# Substitutions in a nanobody against pullulanase

Target, pullulanase from Paenibacillaceae (possibly a single domain): MLNFTSYTVDQIKDAFGILSGQRYEFIIDVEVEEDDELYTENGLYIRCLYLVDEEKTGLLKYELIEKVTNRYIDLELEDDELQAVANFCKEHVQDETVK

Starting nanobody, numbered sequentially along the chain: QVQLAESGGGLVQPGGSLRLSCSASGGIDRFSIMGWYRQAPGKQRELVASIRLGIDDITNYADSVKGRFTISRDNVEKRVYLEMNNLKPEDTAVYYCNAQRAFQQYWGQGTQVTVSS

A model of the two together, with the target as the first chain:
């Protein structure tokens, strides 16, 4: 189970104006229990790209990143974990500024 | 388009100090993460320190440099700094500035740091 402890969110402008919808980069600090396969002593964060569009809204992609090293963690989130991340992004997308 | 410029590398004796600086064309405010990586001959490039840019910056350090190195940013000069103190021969490497935004990474050309008697 993912425990979200902190986050940042920034709106990403499409320089060419080609892509529909609003895109947001989230960086989310996450804690997991020590017996979770995602557990690392250094800690974990998730970088994701979240889309808000009239026709669809949700995660476009994500990366799992070990703190301290910034190395990618080559694992996939379970479906319920992906939904938890998507719900967190939905709840917080109004909190940040355009970059 | 995005150009990162490093400065501040050089030759220093063990125990000495250096300050690296990185700037970006168009400023640094558009990036979500900036940081410093290093690569010694025959080794993989490794993270030294990173700073997550936001209302409050969040800093992160490799274990080998904790307590000796400090990453910071200057909003007026639009620069990210790496202050390196108590330098050791094993810190000898090419140091690269890195900037990240929306799953894109940008790299500087690198600056040599040599710690030797």

All structures, and every judgment of whether binding rose, fell or held, were computed rather than measured.

## The CDR2 loop

The first design made R52Q+I55Y in the starting nanobody, which served as the baseline. Binder Arg52 had lain against target Ile27 and formed a salt bridge with Asp29, while binder Ile55 had no stable contact. With these substitutions, the nanobody was predicted to bind more loosely. It could not be placed reliably on the target. Neutral glutamine cannot form a salt bridge, a plausible cost, although Tyr55 may also have contributed.

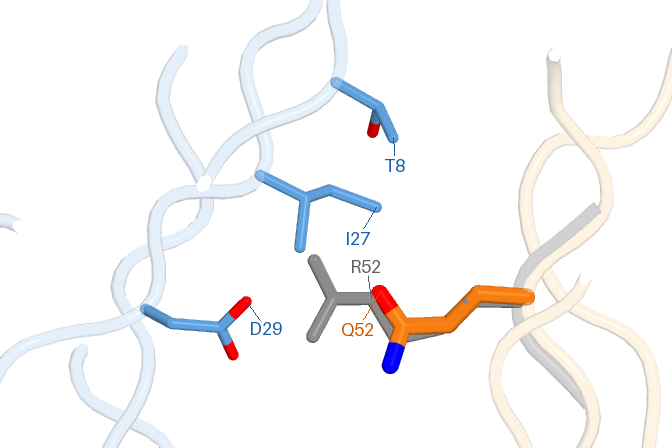
R52Q overlaid on the baseline pose, with the old side chain gray, the new one orange, and target Thr8, Ile27 and Asp29 blue. Here and below, any dashes link polar atoms that lie close in one sampled model; only those that persist from model to model count as bonds in the text.

I51T replaced a binder isoleucine that made no consistent contact with the target. Predicted binding worsened. The pose was uncertain, and no lost contact explained the result. An indirect effect on how CDR2 sat in this sequence context was possible.

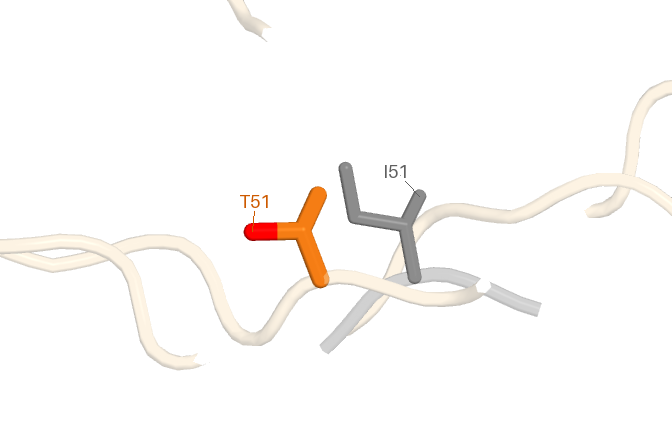
I51T, with no target residue near enough to draw.

G54A+I58D changed two more CDR2 residues without steady target partners. In silico, affinity declined relative to the baseline. No dependable complex emerged. Exchanging a hydrophobic side chain for a carboxylate may have been unfavorable against this acidic target, but the two substitutions were not separated.

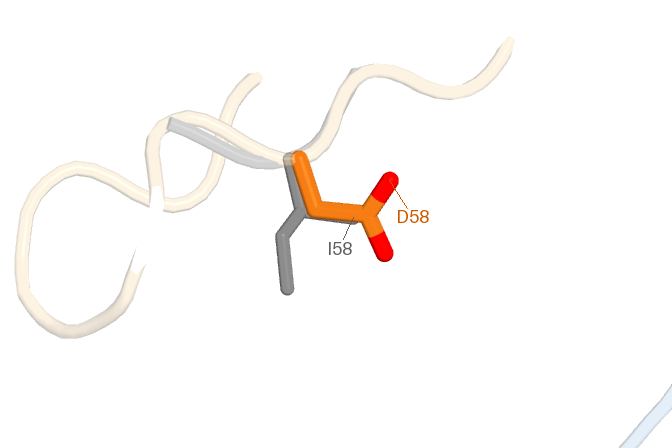
I58D overlaid on the baseline pose, with no target residue close enough to show.

R52H+I55H put histidines in place of binder Arg52, the partner of target Ile27 and Asp29, and the unengaged binder Ile55. The resulting nanobody was expected to hold the target less tightly. Its contacts were unresolved. Histidine is shorter than arginine and mostly uncharged, so it was probably a poor partner for the aspartate.

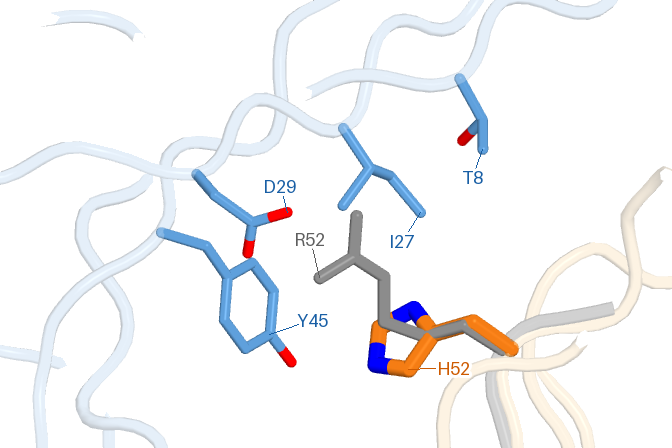
R52H on the baseline pose, near target Thr8, Ile27, Asp29 and Tyr45.

## Around the target strand from Glu25 to Asp29

A102Q altered CDR3, where binder Ala102 had rested against target Ile12 and hydrogen-bonded through its backbone to Glu25. Computed binding weakened. The model gave no trustworthy pose. A longer side chain may have been hard to accommodate where the backbone approached the target so closely.

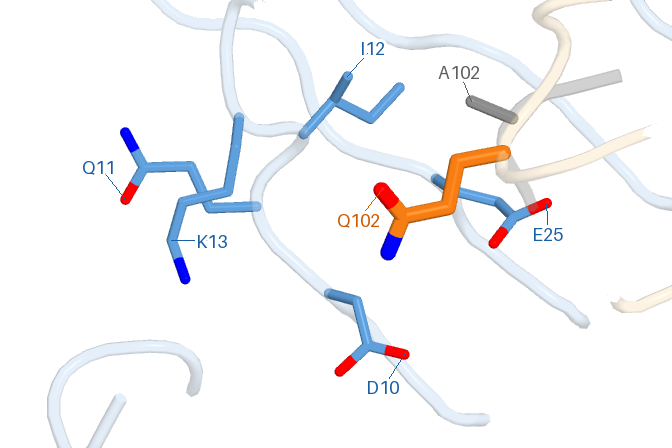
A102Q among target Asp10, Gln11, Ile12, Lys13 and Glu25.

R52K+I55S kept a positive charge at the binder position facing target Ile27 and Asp29, and shortened binder Ile55, which had no regular partner. Modelled affinity fell below the baseline. The binding geometry remained unclear. Charge alone might not replace arginine's reach and flat, hydrogen-bonding guanidinium group, though the serine could equally have been responsible.

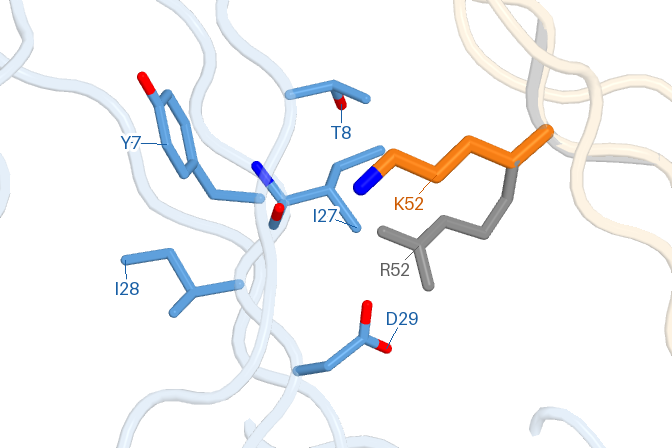
R52K on the baseline pose, beside target Tyr7, Thr8, Ile27, Ile28 and Asp29.

S32D+A102I changed both binder residues that hydrogen-bonded to target Glu25: Ser32 in CDR1, and Ala102, which also touched target Ile12. With this pair in place, looser binding was predicted. No new contacts could be assigned. Repulsion between the aspartate and Glu25, or crowding by the branched isoleucine, could have accounted for the loss.

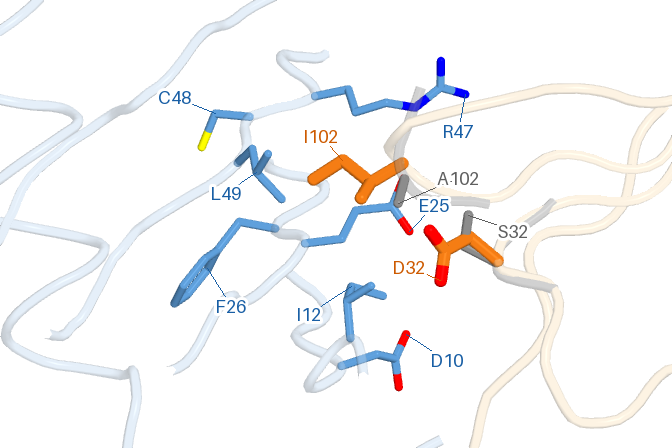
S32D+A102I on the baseline pose, with target residues including Asp10, Ile12, Glu25 and Arg47.

R52Y+Q105A replaced the binder arginine paired with target Asp29, along with a CDR3 glutamine that only grazed target Tyr72. Binding worsened in the calculation. The nanobody had no well-defined placement. Loss of the salt bridge seemed a likelier cause than loss of the marginal contact, but this design could not distinguish them.

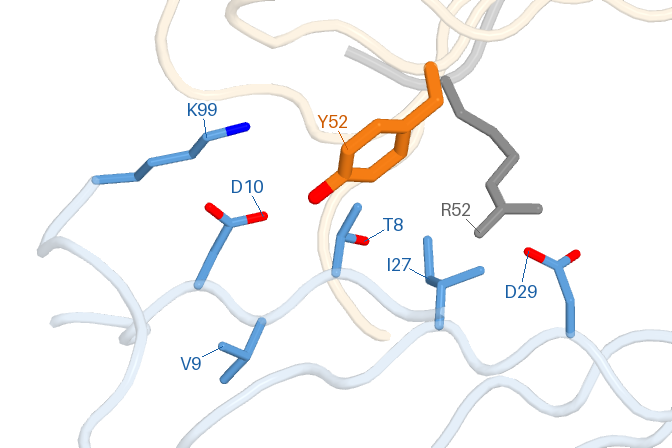
R52Y on the baseline pose, with target residues including Thr8, Asp10, Ile27 and Asp29.

S32Y+S50Y exchanged two binder serines for tyrosines. Ser32 had bonded to target Glu25, and Ser50 in CDR2 had brushed target Asn70. Computed affinity dropped relative to the baseline. Without a reliable structure, crowding by one or both rings remained a conjecture.

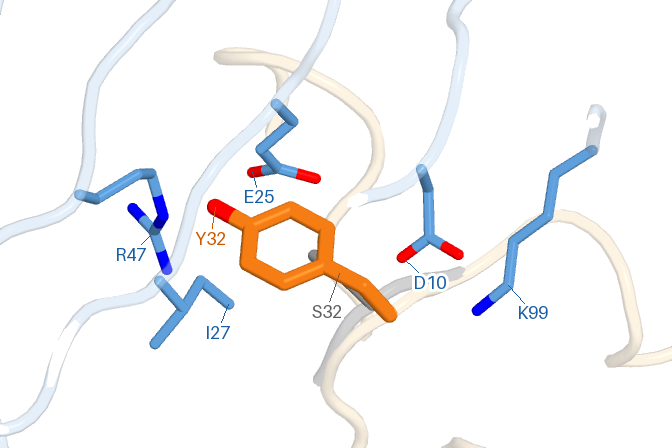
S32Y on the baseline pose, near target Asp10, Glu25, Ile27, Arg47 and Lys99.

S32A+R101Y removed the hydroxyl of binder Ser32, the partner of target Glu25, and replaced CDR3 Arg101, which had leaned on target Ile12. This nanobody was predicted to bind less tightly. Its orientation was uncertain. Losing either a hydrogen bond or a positive charge near acidic target residues might have explained the decline.

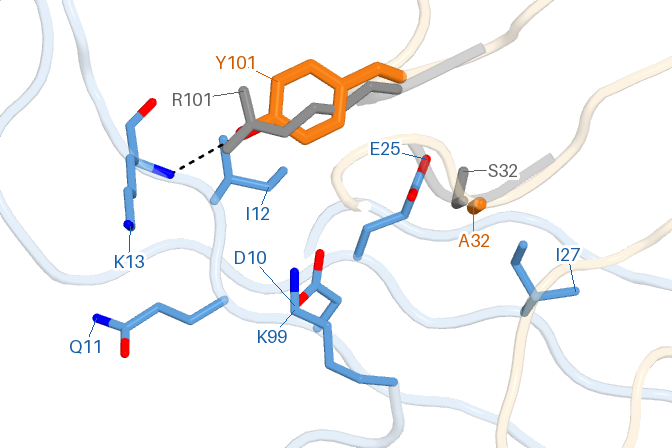
S32A+R101Y, with target residues including Asp10, Gln11, Ile12 and Glu25.

## CDR1 and its neighboring loops

I33L shifted the branch point of a CDR1 side chain that sat against target Ile27. Predicted binding held, and the substitution was not carried forward. Binder Leu33 made only glancing contacts with target Tyr45, Arg47 and Asn70. The position apparently tolerated another hydrophobic residue of the same size without gaining from it.

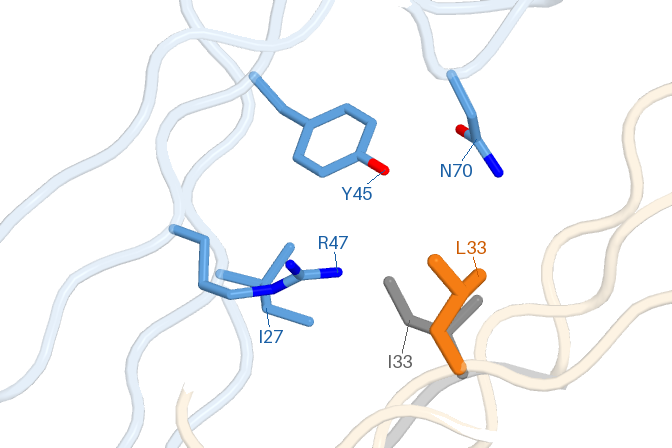
I33L among target Ile27, Tyr45, Arg47 and Asn70.

I33L+A102L combined that substitution beside target Ile27 with a leucine in place of the binder alanine contacting target Ile12 and Glu25. In silico, affinity was lower than the baseline's. No credible pose was found. Since I33L alone had been neutral, Leu102 was the likely cause, consistent with limited room for glutamine or isoleucine there too.

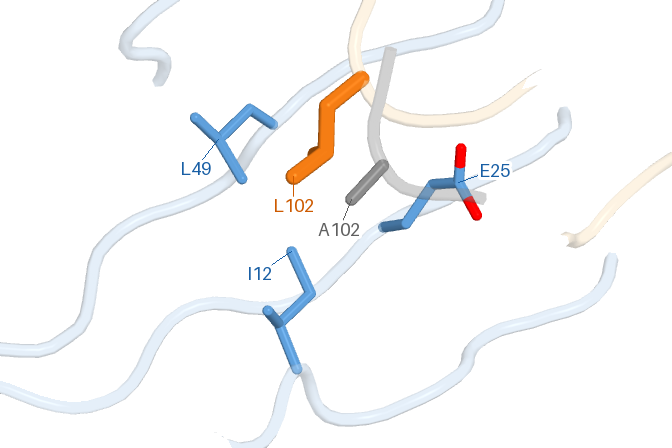
A102L beside target Ile12, Glu25 and Leu49.

R30G+R52H removed two binder arginines: Arg30 in CDR1, which skimmed target Lys99, and Arg52, which met target Ile27 and Asp29. Once both were replaced, the modelled nanobody bound more loosely. Its interface could not be resolved. The missing salt bridge was again a plausible reason, and glycine may also have made CDR1 more flexible.

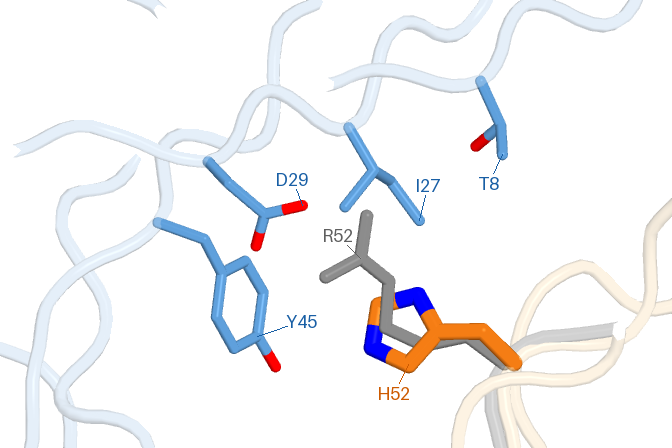
R52H overlaid on the baseline pose, with target Thr8, Ile27, Asp29 and Tyr45.

## CDR2 between target Ile27 and Asn70

S50N+I51T changed adjacent binder residues, of which Ser50 had lightly touched target Asn70 and Ile51 had no lasting contact. Predicted binding improved greatly, and this design became the baseline. Binder Asn50 both hydrogen-bonded to and nestled against target Asn70, which Thr51 just reached. Elsewhere, binder Ile55 gained contact with target Ile27, binder Asp56 came near the like-charged target Asp29, and binder Ser32 lost its hydrogen bond to target Glu25.

Because I51T alone had been unfavorable, the gain probably came from Asn50, by itself or in cooperation with Thr51. Asparagine reaches farther than serine without tyrosine's bulk, and its amide can both donate and accept hydrogen bonds, which suits pairing with another asparagine.

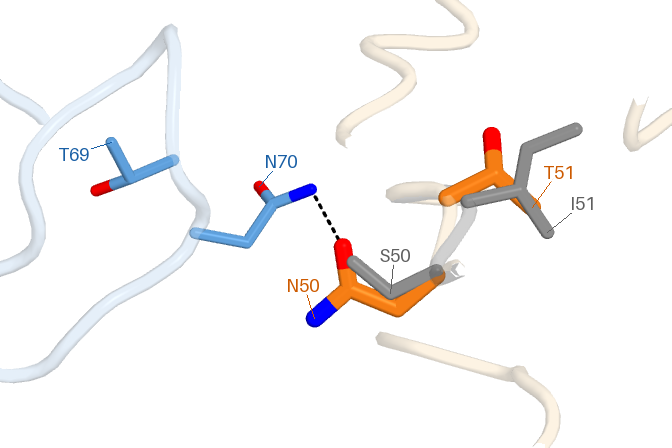
S50N+I51T near target Thr69 and Asn70, with the starting binder overlaid on the variant's pose.

R52I+I58Q was made on this baseline, in which binder Arg52 paired with target Asp29 and lay against Tyr45. Binder Ile58 rested on target Lys67 and made a backbone hydrogen bond to Asn70. Computed affinity fell far below the baseline. No reliable arrangement was obtained. Isoleucine could not keep the salt bridge, and glutamine may have fitted the lysine's hydrocarbon stem less well, so either could have contributed.

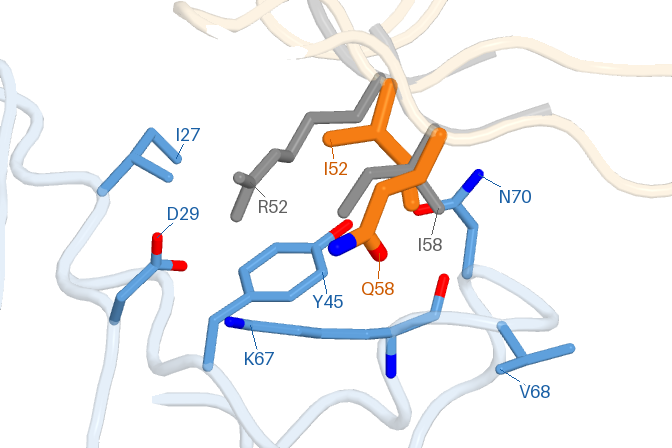
R52I+I58Q on the baseline pose, with target residues including Asp29, Tyr45, Lys67 and Asn70.

R52Y alone replaced the binder arginine engaging target Asp29 and Tyr45. With tyrosine there, the nanobody was predicted to bind far more loosely. Its new contacts were uncertain, but this design isolated position 52. An aromatic ring apparently could not stand in for arginine's combination of charge and shape, in line with every earlier replacement there.

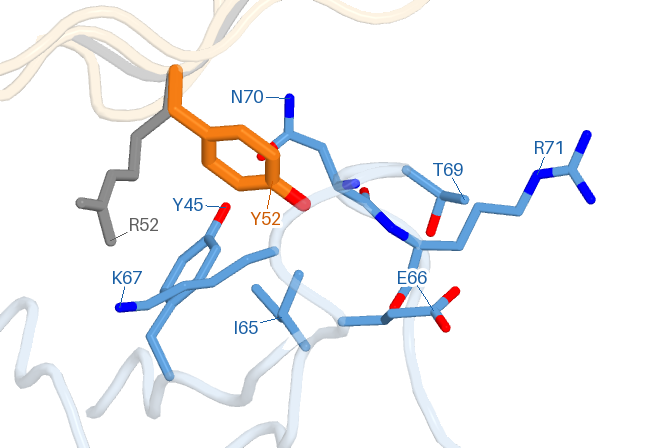
R52Y on the baseline pose, with target residues including Tyr45, Lys67, Thr69 and Asn70.

G54A added a methyl group to a binder glycine that had only faint contact with target Thr8. Modelled binding improved, and the substitution was kept. Binder Ala54 now sat against target Ile27, probably adding hydrophobic contact and perhaps steadying the loop. This cast suspicion on Asp58 in the earlier G54A+I58D design, although that pair had been tested on a different baseline.

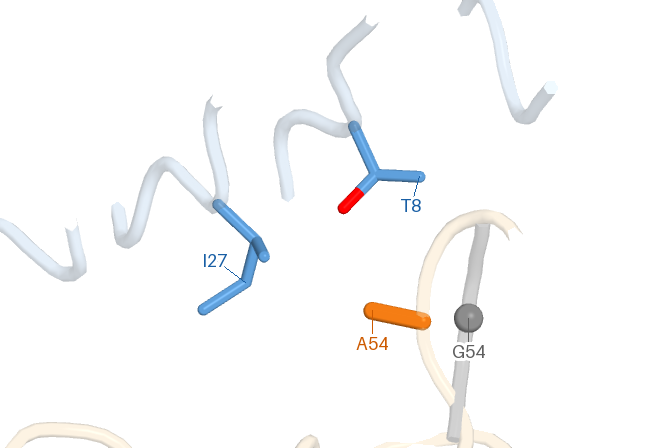
G54A beside target Thr8 and Ile27.

## The whole interface

The best design overall carried S50N+I51T+G54A. Its predicted binding was far better than the starting nanobody's, and its interface was modelled with confidence.

Final sequence: QVQLAESGGGLVQPGGSLRLSCSASGGIDRFSIMGWYRQAPGKQRELVANTRLAIDDITNYADSVKGRFTISRDNVEKRVYLEMNNLKPEDTAVYYCNAQRAFQQYWGQGTQVTVSS

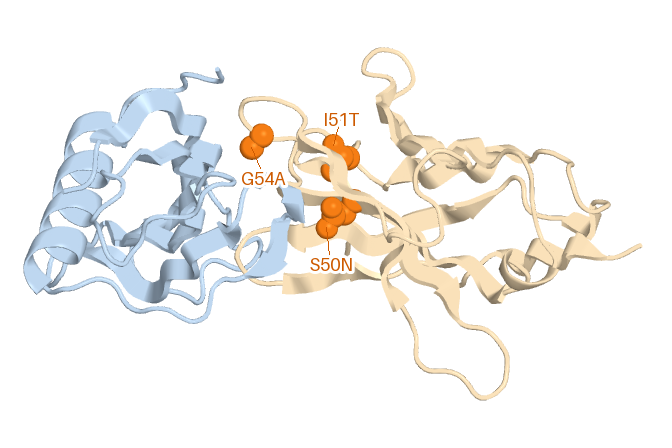
The final complex, with the target pale blue, the binder pale orange, and the S50N+I51T+G54A side chains as orange spheres.

For this target, the predictions favored a CDR2 with arginine at 52, to pair with target Asp29 and lie on Tyr45, and asparagine at 50, to hydrogen-bond with target Asn70. Nonpolar side chains surrounded these polar contacts: binder Ala54 and Ile55 met target Ile27, as did Ser32 from CDR1, while binder Ile58 met target Lys67. Framework Asn60 bonded to the backbone of target Thr69.

In CDR3, the predictions favored a small alanine at 102, close to target Ile12 and Glu25. Binder Arg101 formed a salt bridge with target Asp10 and also contacted Gln11 and Ile12. Binder Gln100 hydrogen-bonded to target Arg47, and binder Phe103 covered target residues Arg47 to Leu49 and Lys61 to Glu63, though neither position was varied.

The predictions argued against replacing binder Arg52, enlarging Ala102, or introducing Thr51 without Asn50. Substitutions at binder Ser32, Ile55, Ile58 and Arg101, and tyrosine at 50, appeared only in unfavorable pairs, so the case against each was less certain.